The site considered here on phosphoheptose isomerase poses a mixed chemical problem. Its helices and loops expose greasy side chains next to lysines, glutamates and backbone groups that need hydrogen-bond partners. An antibody has to cover the nonpolar parts closely while leaving the polar ones satisfied, either by water or by its own atoms. All structures and binding outcomes here come from computation, not from measurement.

Target sequence: MKKRTTIWLIDIDGTVCEDIPNEQAYLFGAAKPLPGALEKVKEFYERGDRVTFFTSRTSEHAEITEAWLKNHGFPFESVCYNKPRINEGEEYHWIDNKSVYSSYLPEGLR

Starting antibody Fv: VH: EVHLLESGGNLVQPGGSLRLSCAASGFTVRKDKMSWVRQAPGKGLEWVSGVPSYIEFTDYADAVKGRFTITRDNSKNTLYLQMNSLRAEDTAIYYCAKKDPEYYYNGFDSWGQGTLVTVSS VL: DIQMTQSPSSLSASVGDRVTITCQASQDVFDTLAWYQQKPGKAPELRIYDADKLYTGVPSRFSGSGSGTDFTFTISSLQPEDIATYYCQQGLNTVWTFGPGTKVDIK

Predicted starting complex, target first:
Amino acid sequence: MKKRTTIWLIDIDGTVCEDIPNEQAYLFGAAKPLPGALEKVKEFYERGDRVTFFTSRTSEHAEITEAWLKNHGFPFESVCYNKPRINEGEEYHWIDNKSVYSSYLPEGLR
Amino acid sequence: EVHLLESGGNLVQPGGSLRLSCAASGFTVRKDKMSWVRQAPGKGLEWVSGVPSYIEFTDYADAVKGRFTITRDNSKNTLYLQMNSLRAEDTAIYYCAKKDPEYYYNGFDSWGQGTLVTVSS
Amino acid sequence: DIQMTQSPSSLSASVGDRVTITCQASQDVFDTLAWYQQKPGKAPELRIYDADKLYTGVPSRFSGSGSGTDFTFTISSLQPEDIATYYCQQGLNTVWTFGPGTKVDIK
């Protein structure tokens, strides 16, 4: 049976770095990476998977966001901005005609 | 032990071309942010070009854009700088520098000895 | 590109003196600032990273401070082996620009 290649859609704030709300965008450049997040994303990339970050950050912060990812060594193909912001009591649902798997990681990617 | 060794520096006439090499050991050039930094005789450090870990998103200083090309050859663990249309102001010692993204956030933690490029008529 | 400036361009001080070098960025670079020491004929060496943190093995007489656009590098008691040119460098974007350097001599 042939192994499938995964497309990873990975959140940024609270997932690979400390959780910074959009109202505090002035902190994006100084964000601390979360322990283990880099190693995990590198593992995905090295086994041949594709990596895209999918963030509620707005595209006006694209330059500083992508510089931060590159400077901290995260491999990726692209960043998708303007993911709808989630408020208390809300959750994302993904509906697609292709298979979808999702993970809820309140402590970030490990 | 991390080691970076530049080579390929030479005397060349204006308009000429040259390719610099940076042979790396003790780490994998694919996994680290790699950069070229130059220093004209008696002058300060000037960042020239860089490539982040894993991905080939290359970037260049304005002064060299369109003339220089950074590449890395992961199979040879070597970083290259192809320099075309050389000018007198490109005369400098060219350093290879790297950053391990896991240990240091925003500084070059290892440098080579440099290789001298002289562009004169 | 983010422009970096340094003051002074050169200085002379006696052994034991406190030496202060300043660096300014053309825009907010947060704490993404490094300081390098370059001795004559040698490659630069990292001394301070993230504005105020000592790189491994760096003597405690070296320190850094600041954030945003204004940064300071200090040698609390200048030693003969500290003769060098010192450079600041911002690391906010992918183009890591350097300051013009400050030459430190003993006299």

Numbering runs sequentially along each chain and follows no antibody scheme. Antibody residues are marked heavy or light, and unmarked residues belong to the target. Each candidate is built from and compared with the template, the best design so far.

In the starting model, CDR-H2 lies against K42, Y45, E46, K70, P75 and F76, while heavy E102 in CDR-H3 forms a salt bridge with K42. Light F30 in CDR-L1 covers the stretch around G29, and the backbone of CDR-L3 hydrogen-bonds to N71.

## Candidate 1: heavy 53 and 101

With heavy S53→V and heavy P101→Q, the antibody likely ranks below the template as a binder. The original residues, in CDR-H2 and CDR-H3 respectively, both graze G73, and the proline also brushes L38 and H72. The candidate cannot be placed reliably on the target, so its contacts are unknown. Crowding near G73 is one possible cause. The template stays.

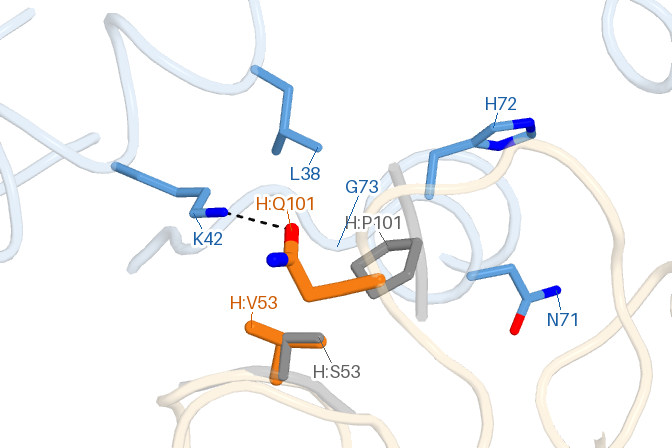
Heavy S53→V and P101→Q are shown near L38, H72 and G73, with old side chains in gray, new ones in orange and target residues in blue. In every panel, a dashed line is a polar contact in that particular model; the text follows the consensus of the predictions, so the two can differ.

## Candidate 2: heavy 53 and 55, light 91

The predicted binding call for heavy S53→R, heavy I55→L and light G91→P is a loss. In the template, heavy I55 rests against Y45, P75 and F76, and light G91 in CDR-L3 makes a backbone hydrogen bond to N71. No dependable pose emerges. Arginine adds considerable bulk near G73, leucine moves a branch point, and proline restricts the backbone, so any of them could be responsible.

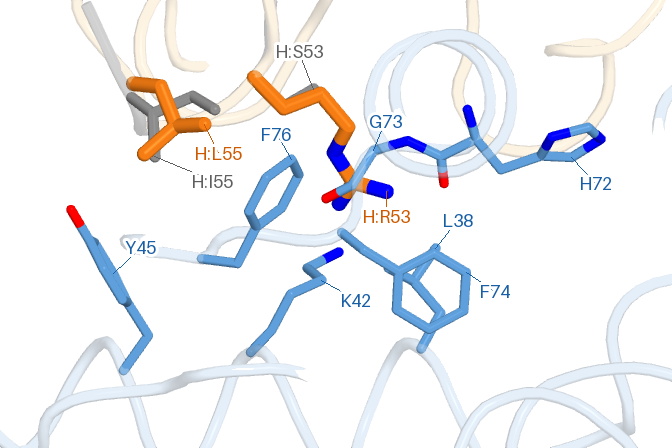
Heavy I55→L and S53→R are laid onto the template's pose near Y45, G73 and F76.

## Candidate 3: heavy 52, 55 and 99

This candidate carries heavy P52→D, I55→F and K99→H, and its predicted affinity worsens. Heavy P52 originally leans on K70, while heavy K99 in CDR-H3 only just reaches N71. An aspartate beside a lysine looks attractive on paper, but the binding geometry is too uncertain to show a salt bridge, or to show whether phenylalanine fits by P75 and F76. None of these changes is kept.

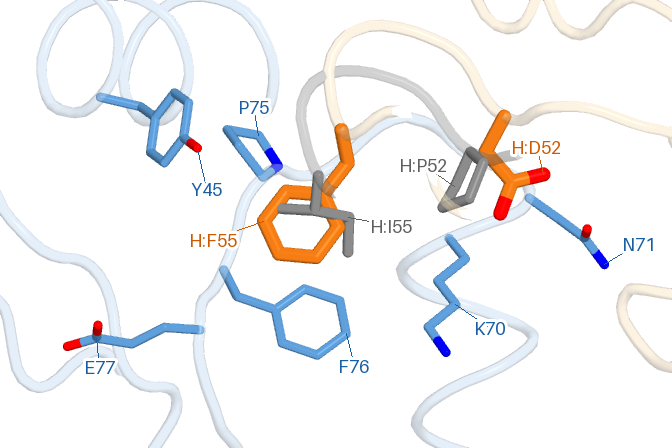
Heavy I55→F and P52→D appear with Y45, K70, P75 and F76.

## Candidate 4: heavy 33 and 101, light 94

Predicted affinity for the variant with heavy K33→S, heavy P101→L and light T94→R goes down. Heavy K33 in CDR-H1 has only a glancing contact with N71, whereas light T94 sits against A67 and K70. The new complex is not modelled with confidence. Arginine would bring a long, positive side chain close to K70, a plausible liability, although the other substitutions may matter too.

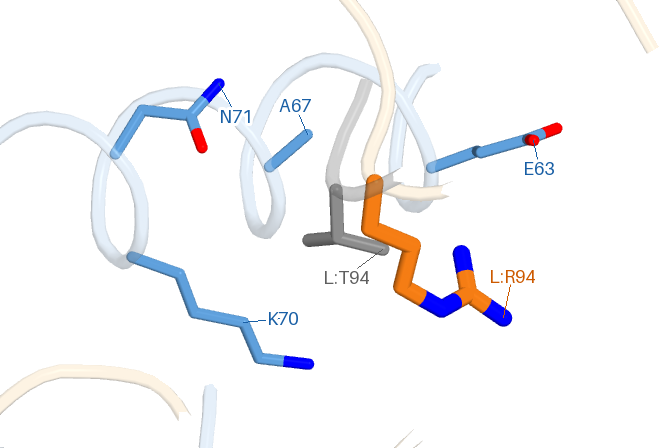
Light T94→R is overlaid on the template's pose beside A67 and K70.

## Candidate 5: heavy 101 and light 93

Together, heavy P101→V and light N93→L improve predicted binding by a large margin. Light N93 contributed a backbone hydrogen bond to N71. Leucine keeps that bond and also lies against E63, I64 and A67, giving this helix face a nonpolar cover. Heavy V101 settles onto G73, which proline merely skimmed.

Nearby, heavy S53 gains a hydrogen bond to the G73 backbone and heavy F57 reaches E77, while light W96 loses its hydrogen bond to N71. Closer packing probably explains the gain, though the share of each substitution is unknown. This candidate becomes the template.

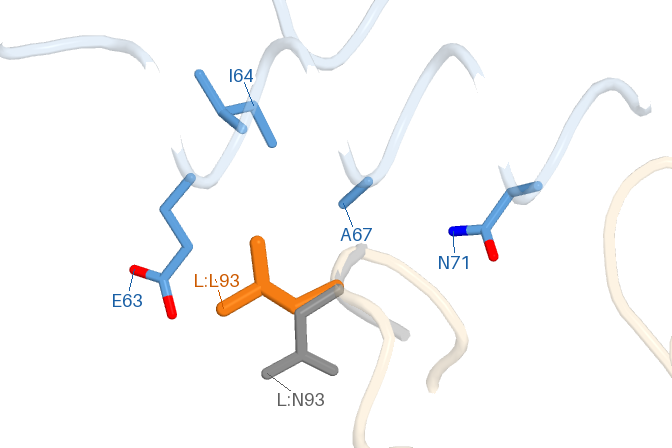
Light N93→L is shown with E63, I64, A67 and N71.

## Candidate 6: heavy 55, light 30 and 92

Heavy I55→L, light F30→L and light L92→P are predicted to render the antibody far less potent at binding. The replaced residues all provide packing: heavy I55 with P75 and F76, light F30 with Y26, G29 and A30, and light L92 with I64. Light L92 also hydrogen-bonds to N71 through its backbone, which proline could distort. With no trustworthy pose, that remains conjecture.

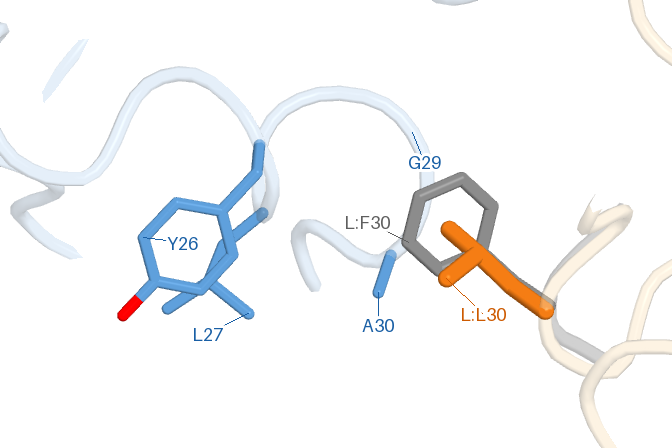
Light F30→L is superimposed on the template's pose near Y26, L27, G29 and A30.

## Candidate 7: heavy 105 and light 93

With heavy Y105→F and light L93→K, the antibody likely ranks far below the template. Lysine forms a salt bridge with E63 and keeps the backbone bond to N71, but gives up leucine's contacts with I64 and A67. In CDR-H3, heavy F105 no longer holds the tyrosine's contact with H72. An exposed salt bridge competes with water, and here it apparently cannot repay the lost packing.

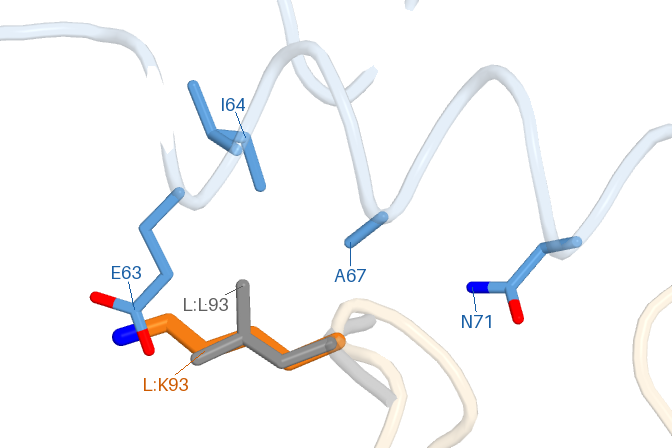
Light L93→K is drawn alongside E63, I64, A67 and N71.

## Candidate 8: heavy 55 and 59

For heavy I55→R with heavy D59→Y, the computed binding call is a large loss. The first substitution puts a charge where isoleucine meets nonpolar P75 and F76. The second removes an acid at the fringe of K70. Both make CDR-H2 more positive near that lysine, which may be unfavorable, but the model offers no reliable placement to check.

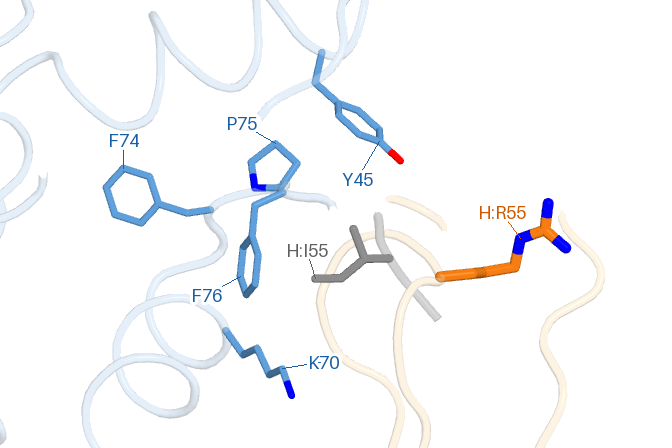
Heavy I55→R is laid onto the template's pose near K70, P75 and F76.

## Candidate 9: heavy 52 and 103, light 30

The substitutions here are heavy P52→S, heavy Y103→E and light F30→I, and predicted affinity is roughly maintained. Light I30 trades Y26 for L27 while still covering G29 and A30. Heavy S52 loosens the contact with K70, and neither residue at heavy 103 engages the target steadily. Heavy V101 gains H72, but heavy F57 leaves E77 and light L92 loses its bond to N71. These shifts may cancel out, and the template is unchanged.

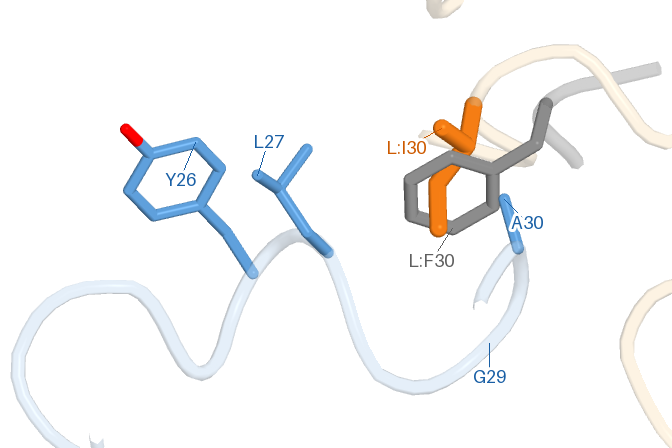
Light F30→I appears with Y26, L27, G29 and A30.

## Candidate 10: heavy 57 and light 92

Predicted affinity drops sharply with heavy F57→R and light L92→S. Phenylalanine spanned K70, F76 and E77, while arginine keeps K70 and hydrogen-bonds to the E77 backbone. Light S92 retains only faint contact with I64 and N71, and light L93 slips off A67. Heavy D59 gains a salt bridge with K70 and light F30 reaches I64, evidently without compensating. Weaker CDR-L3 packing and a positive charge beside K70 are both plausible causes.

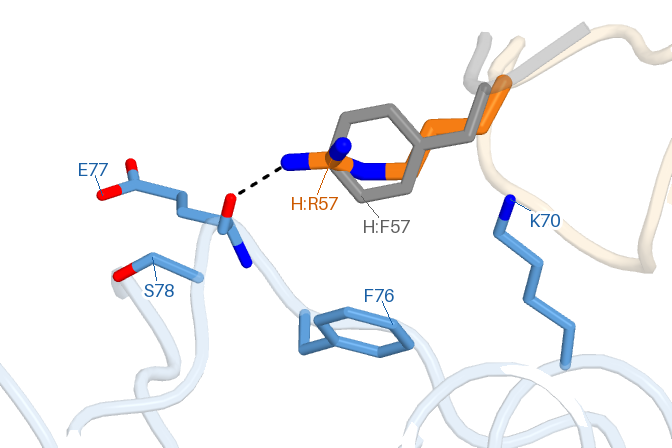
Heavy F57→R is shown beside K70, F76 and E77.

## Candidate 11: heavy 106 and light 93

Heavy N106→F and light L93→N greatly weaken predicted binding. Heavy N106 in CDR-H3 has no stable target contact, and the candidate's pose is too doubtful to show what a ring does there. Restoring asparagine at light 93 removes the leucine that covers E63, I64 and A67. The result fits a need for that cover, although phenylalanine may also be too bulky.

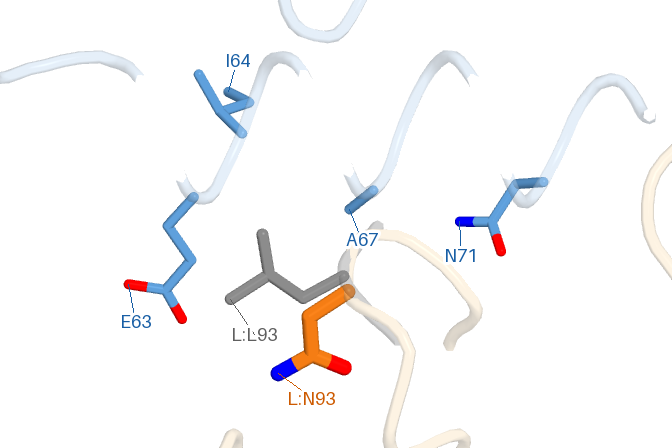
Light L93→N is drawn with E63, I64, A67 and N71.

## Candidate 12: heavy 59 and light 94

Heavy D59→S and light T94→S render the antibody a less potent binder in the prediction. Without threonine's methyl group, light 94 only brushes A67 and K70. Heavy S59 loses the aspartate's marginal contact with K70, along with its complementary charge. Heavy Y104 picks up H72, but this seems not to offset the looser fit.

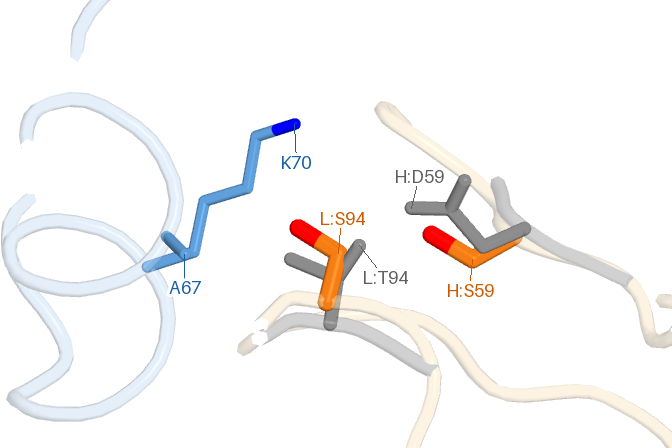
Light T94→S and heavy D59→S appear near A67 and K70.

## Candidate 13: light 91 and 92

With light G91→R and L92→Q, the antibody is expected to rank far below the template. Both original residues hydrogen-bond to N71 through their backbones, and the leucine also meets I64. No convincing pose is found. Glycine permits close approach and unusual backbone angles, so arginine may not fit, while glutamine is a poorer partner for I64.

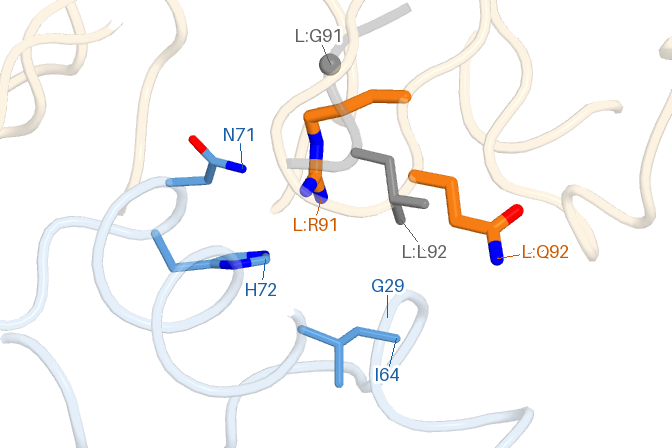
Light G91→R and L92→Q are shown with G29, I64, N71 and H72.

## Candidate 14: heavy 52 and light 91

The modelled binding call for heavy P52→F and light G91→M is a large loss. Heavy F52 still contacts K70, but light M91 loses the backbone bond to N71. Heavy K33 gains hydrogen bonds to the K70 and N71 backbones, while heavy S53 loses its bond to G73 and heavy F57 leaves F76 and E77. The added bulk seems to shift both loops out of their preferred positions.

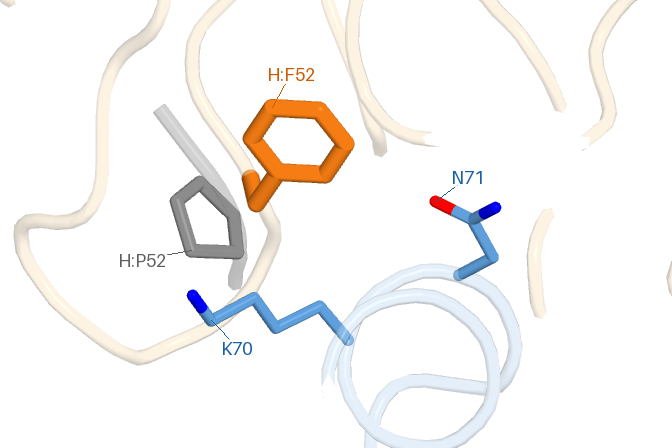
Heavy P52→F is drawn next to K70 and N71.

## Candidate 15: heavy 106, light 30 and 32

This candidate combines heavy N106→L, light F30→I and light T32→V, and predicted affinity improves. Two polar residues without steady contacts become nonpolar ones that reach the target: heavy L106 lies against N71 and H72, and light V32 against A30. Light I30 again exchanges Y26 for L27.

Heavy V101 adds L38 and H72, and heavy Y104 meets K32. Heavy F57 leaves E77, heavy K99 loses a hydrogen bond to the N71 backbone, and light D31 loses a salt bridge with K32. The broader packing probably outweighs these costs, and all three substitutions enter the template.

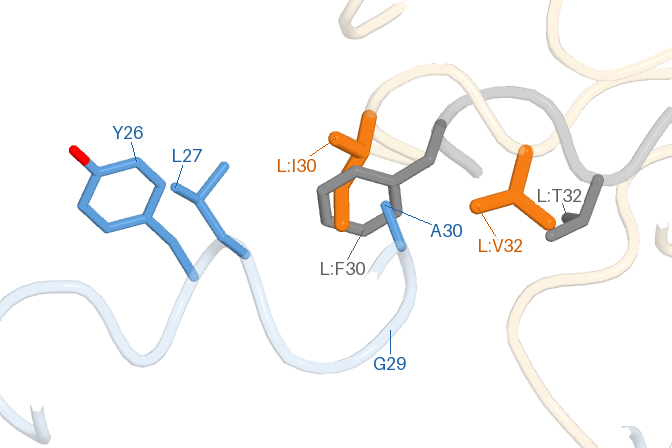
Light F30→I and T32→V appear with Y26, L27, G29 and A30.

## Candidate 16: heavy 52, light 92 and 93

Predicted affinity falls steeply for heavy P52→T, light L92→I and light L93→G. Threonine still meets K70, and isoleucine still meets G29 and I64. Glycine keeps the backbone bond to N71 but has no side chain to cover E63 and I64, making it the likeliest cause. A restored salt bridge from light D31 to K32 and a hydrogen bond from light W96 to N71 do not rescue the candidate.

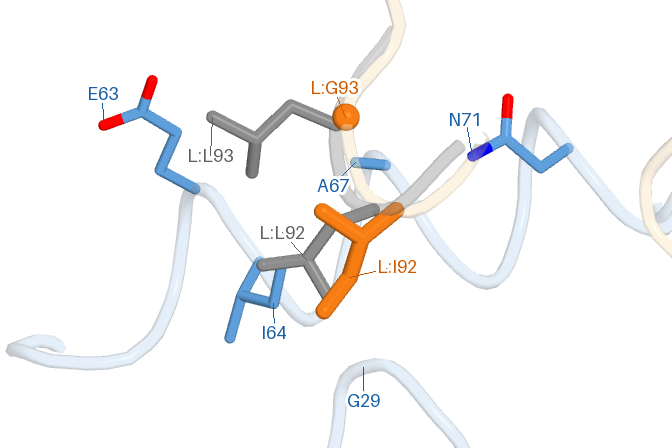
Light L92→I and L93→G are shown with G29, E63, I64 and N71.

## Candidate 17: heavy 55, light 30 and 52

Heavy I55→F, light I30→F and light D52→T are computed to weaken binding greatly. Heavy F55 keeps P75 and F76 but loses Y45. Light F30 swaps L27 for Y26 and I64, and light 52 in CDR-L2 makes no steady contact either way. Light L93 moves from I64 to A67, heavy Y104 leaves K32, and light L92 and W96 regain bonds to N71. The rings may fit less well, but the contacts do not clearly explain so large a loss.

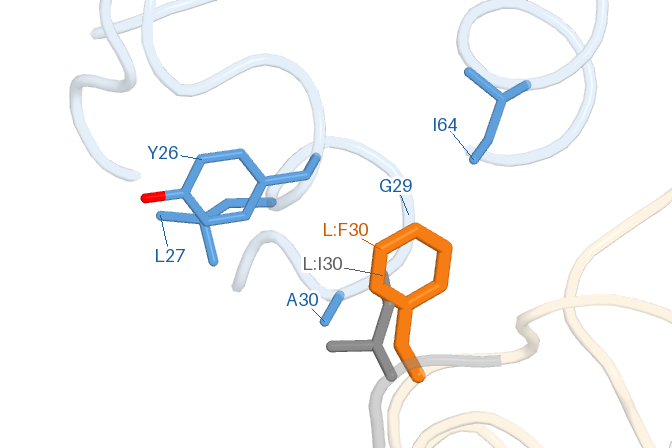
Light I30→F is drawn with Y26, L27, G29, A30 and I64.

## Candidate 18: heavy 53 and 57

Heavy S53→A and F57→S are predicted to render the antibody more potent at binding. Serine at heavy 57 keeps the ring's contact with K70 and adds a hydrogen bond to it, suggesting that a small, neutral hydroxyl suits this lysine. Heavy A53 gives up the bond to the G73 backbone and only grazes that residue. Heavy I55 shifts from P75 to K70, and heavy K33 gains a hydrogen bond to N71. Both substitutions are carried forward.

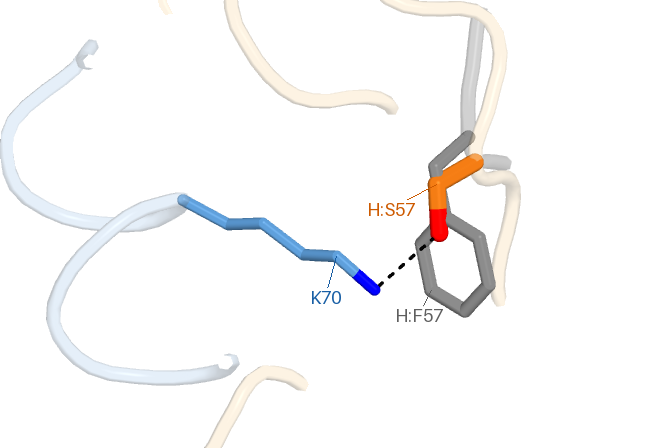
Heavy F57→S is shown beside K70.

## What the target wants

Candidate 18 is the best design overall, with a confidently modelled interface and predicted binding far better than the start. It carries heavy S53→A, F57→S, P101→V and N106→L, and light F30→I, T32→V and N93→L.

Final sequence: VH: EVHLLESGGNLVQPGGSLRLSCAASGFTVRKDKMSWVRQAPGKGLEWVSGVPAYIESTDYADAVKGRFTITRDNSKNTLYLQMNSLRAEDTAIYYCAKKDVEYYYLGFDSWGQGTLVTVSS VL: DIQMTQSPSSLSASVGDRVTITCQASQDVIDVLAWYQQKPGKAPELRIYDADKLYTGVPSRFSGSGSGTDFTFTISSLQPEDIATYYCQQGLLTVWTFGPGTKVDIK

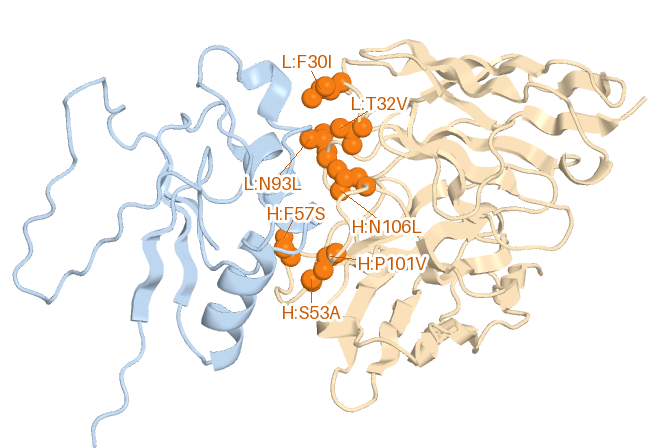
The whole final complex shows the target in pale blue, the antibody in pale orange and side chains that differ from the start as orange spheres.

Because every candidate changes several residues, preferences at single positions are inferences. The predictions favor moderately sized aliphatic side chains over much of the site. Leucines at light 92 and 93 cover I64 and its surroundings, light I30 and V32 cover the stretch from L27 to A30, and heavy V101 and L106 span L38 and N71 to G73. Heavy I55 serves F76, and every candidate replacing it is predicted to bind worse.

Around K70 and N71, the predictions favor compact residues that preserve backbone geometry: glycine at light 91, threonine at light 94, proline at heavy 52, serine at heavy 57 and, by G73, alanine at heavy 53. The final model also pairs heavy K31 and Y54 with E46, heavy E102 with K42, and light D50 with K32, though no candidate tests those antibody residues.

The changes to avoid, according to these predictions, are bulk or proline at light 91, arginine near K70 or G73, and replacement of the CDR-L3 leucines, even when the exchange buys a salt bridge.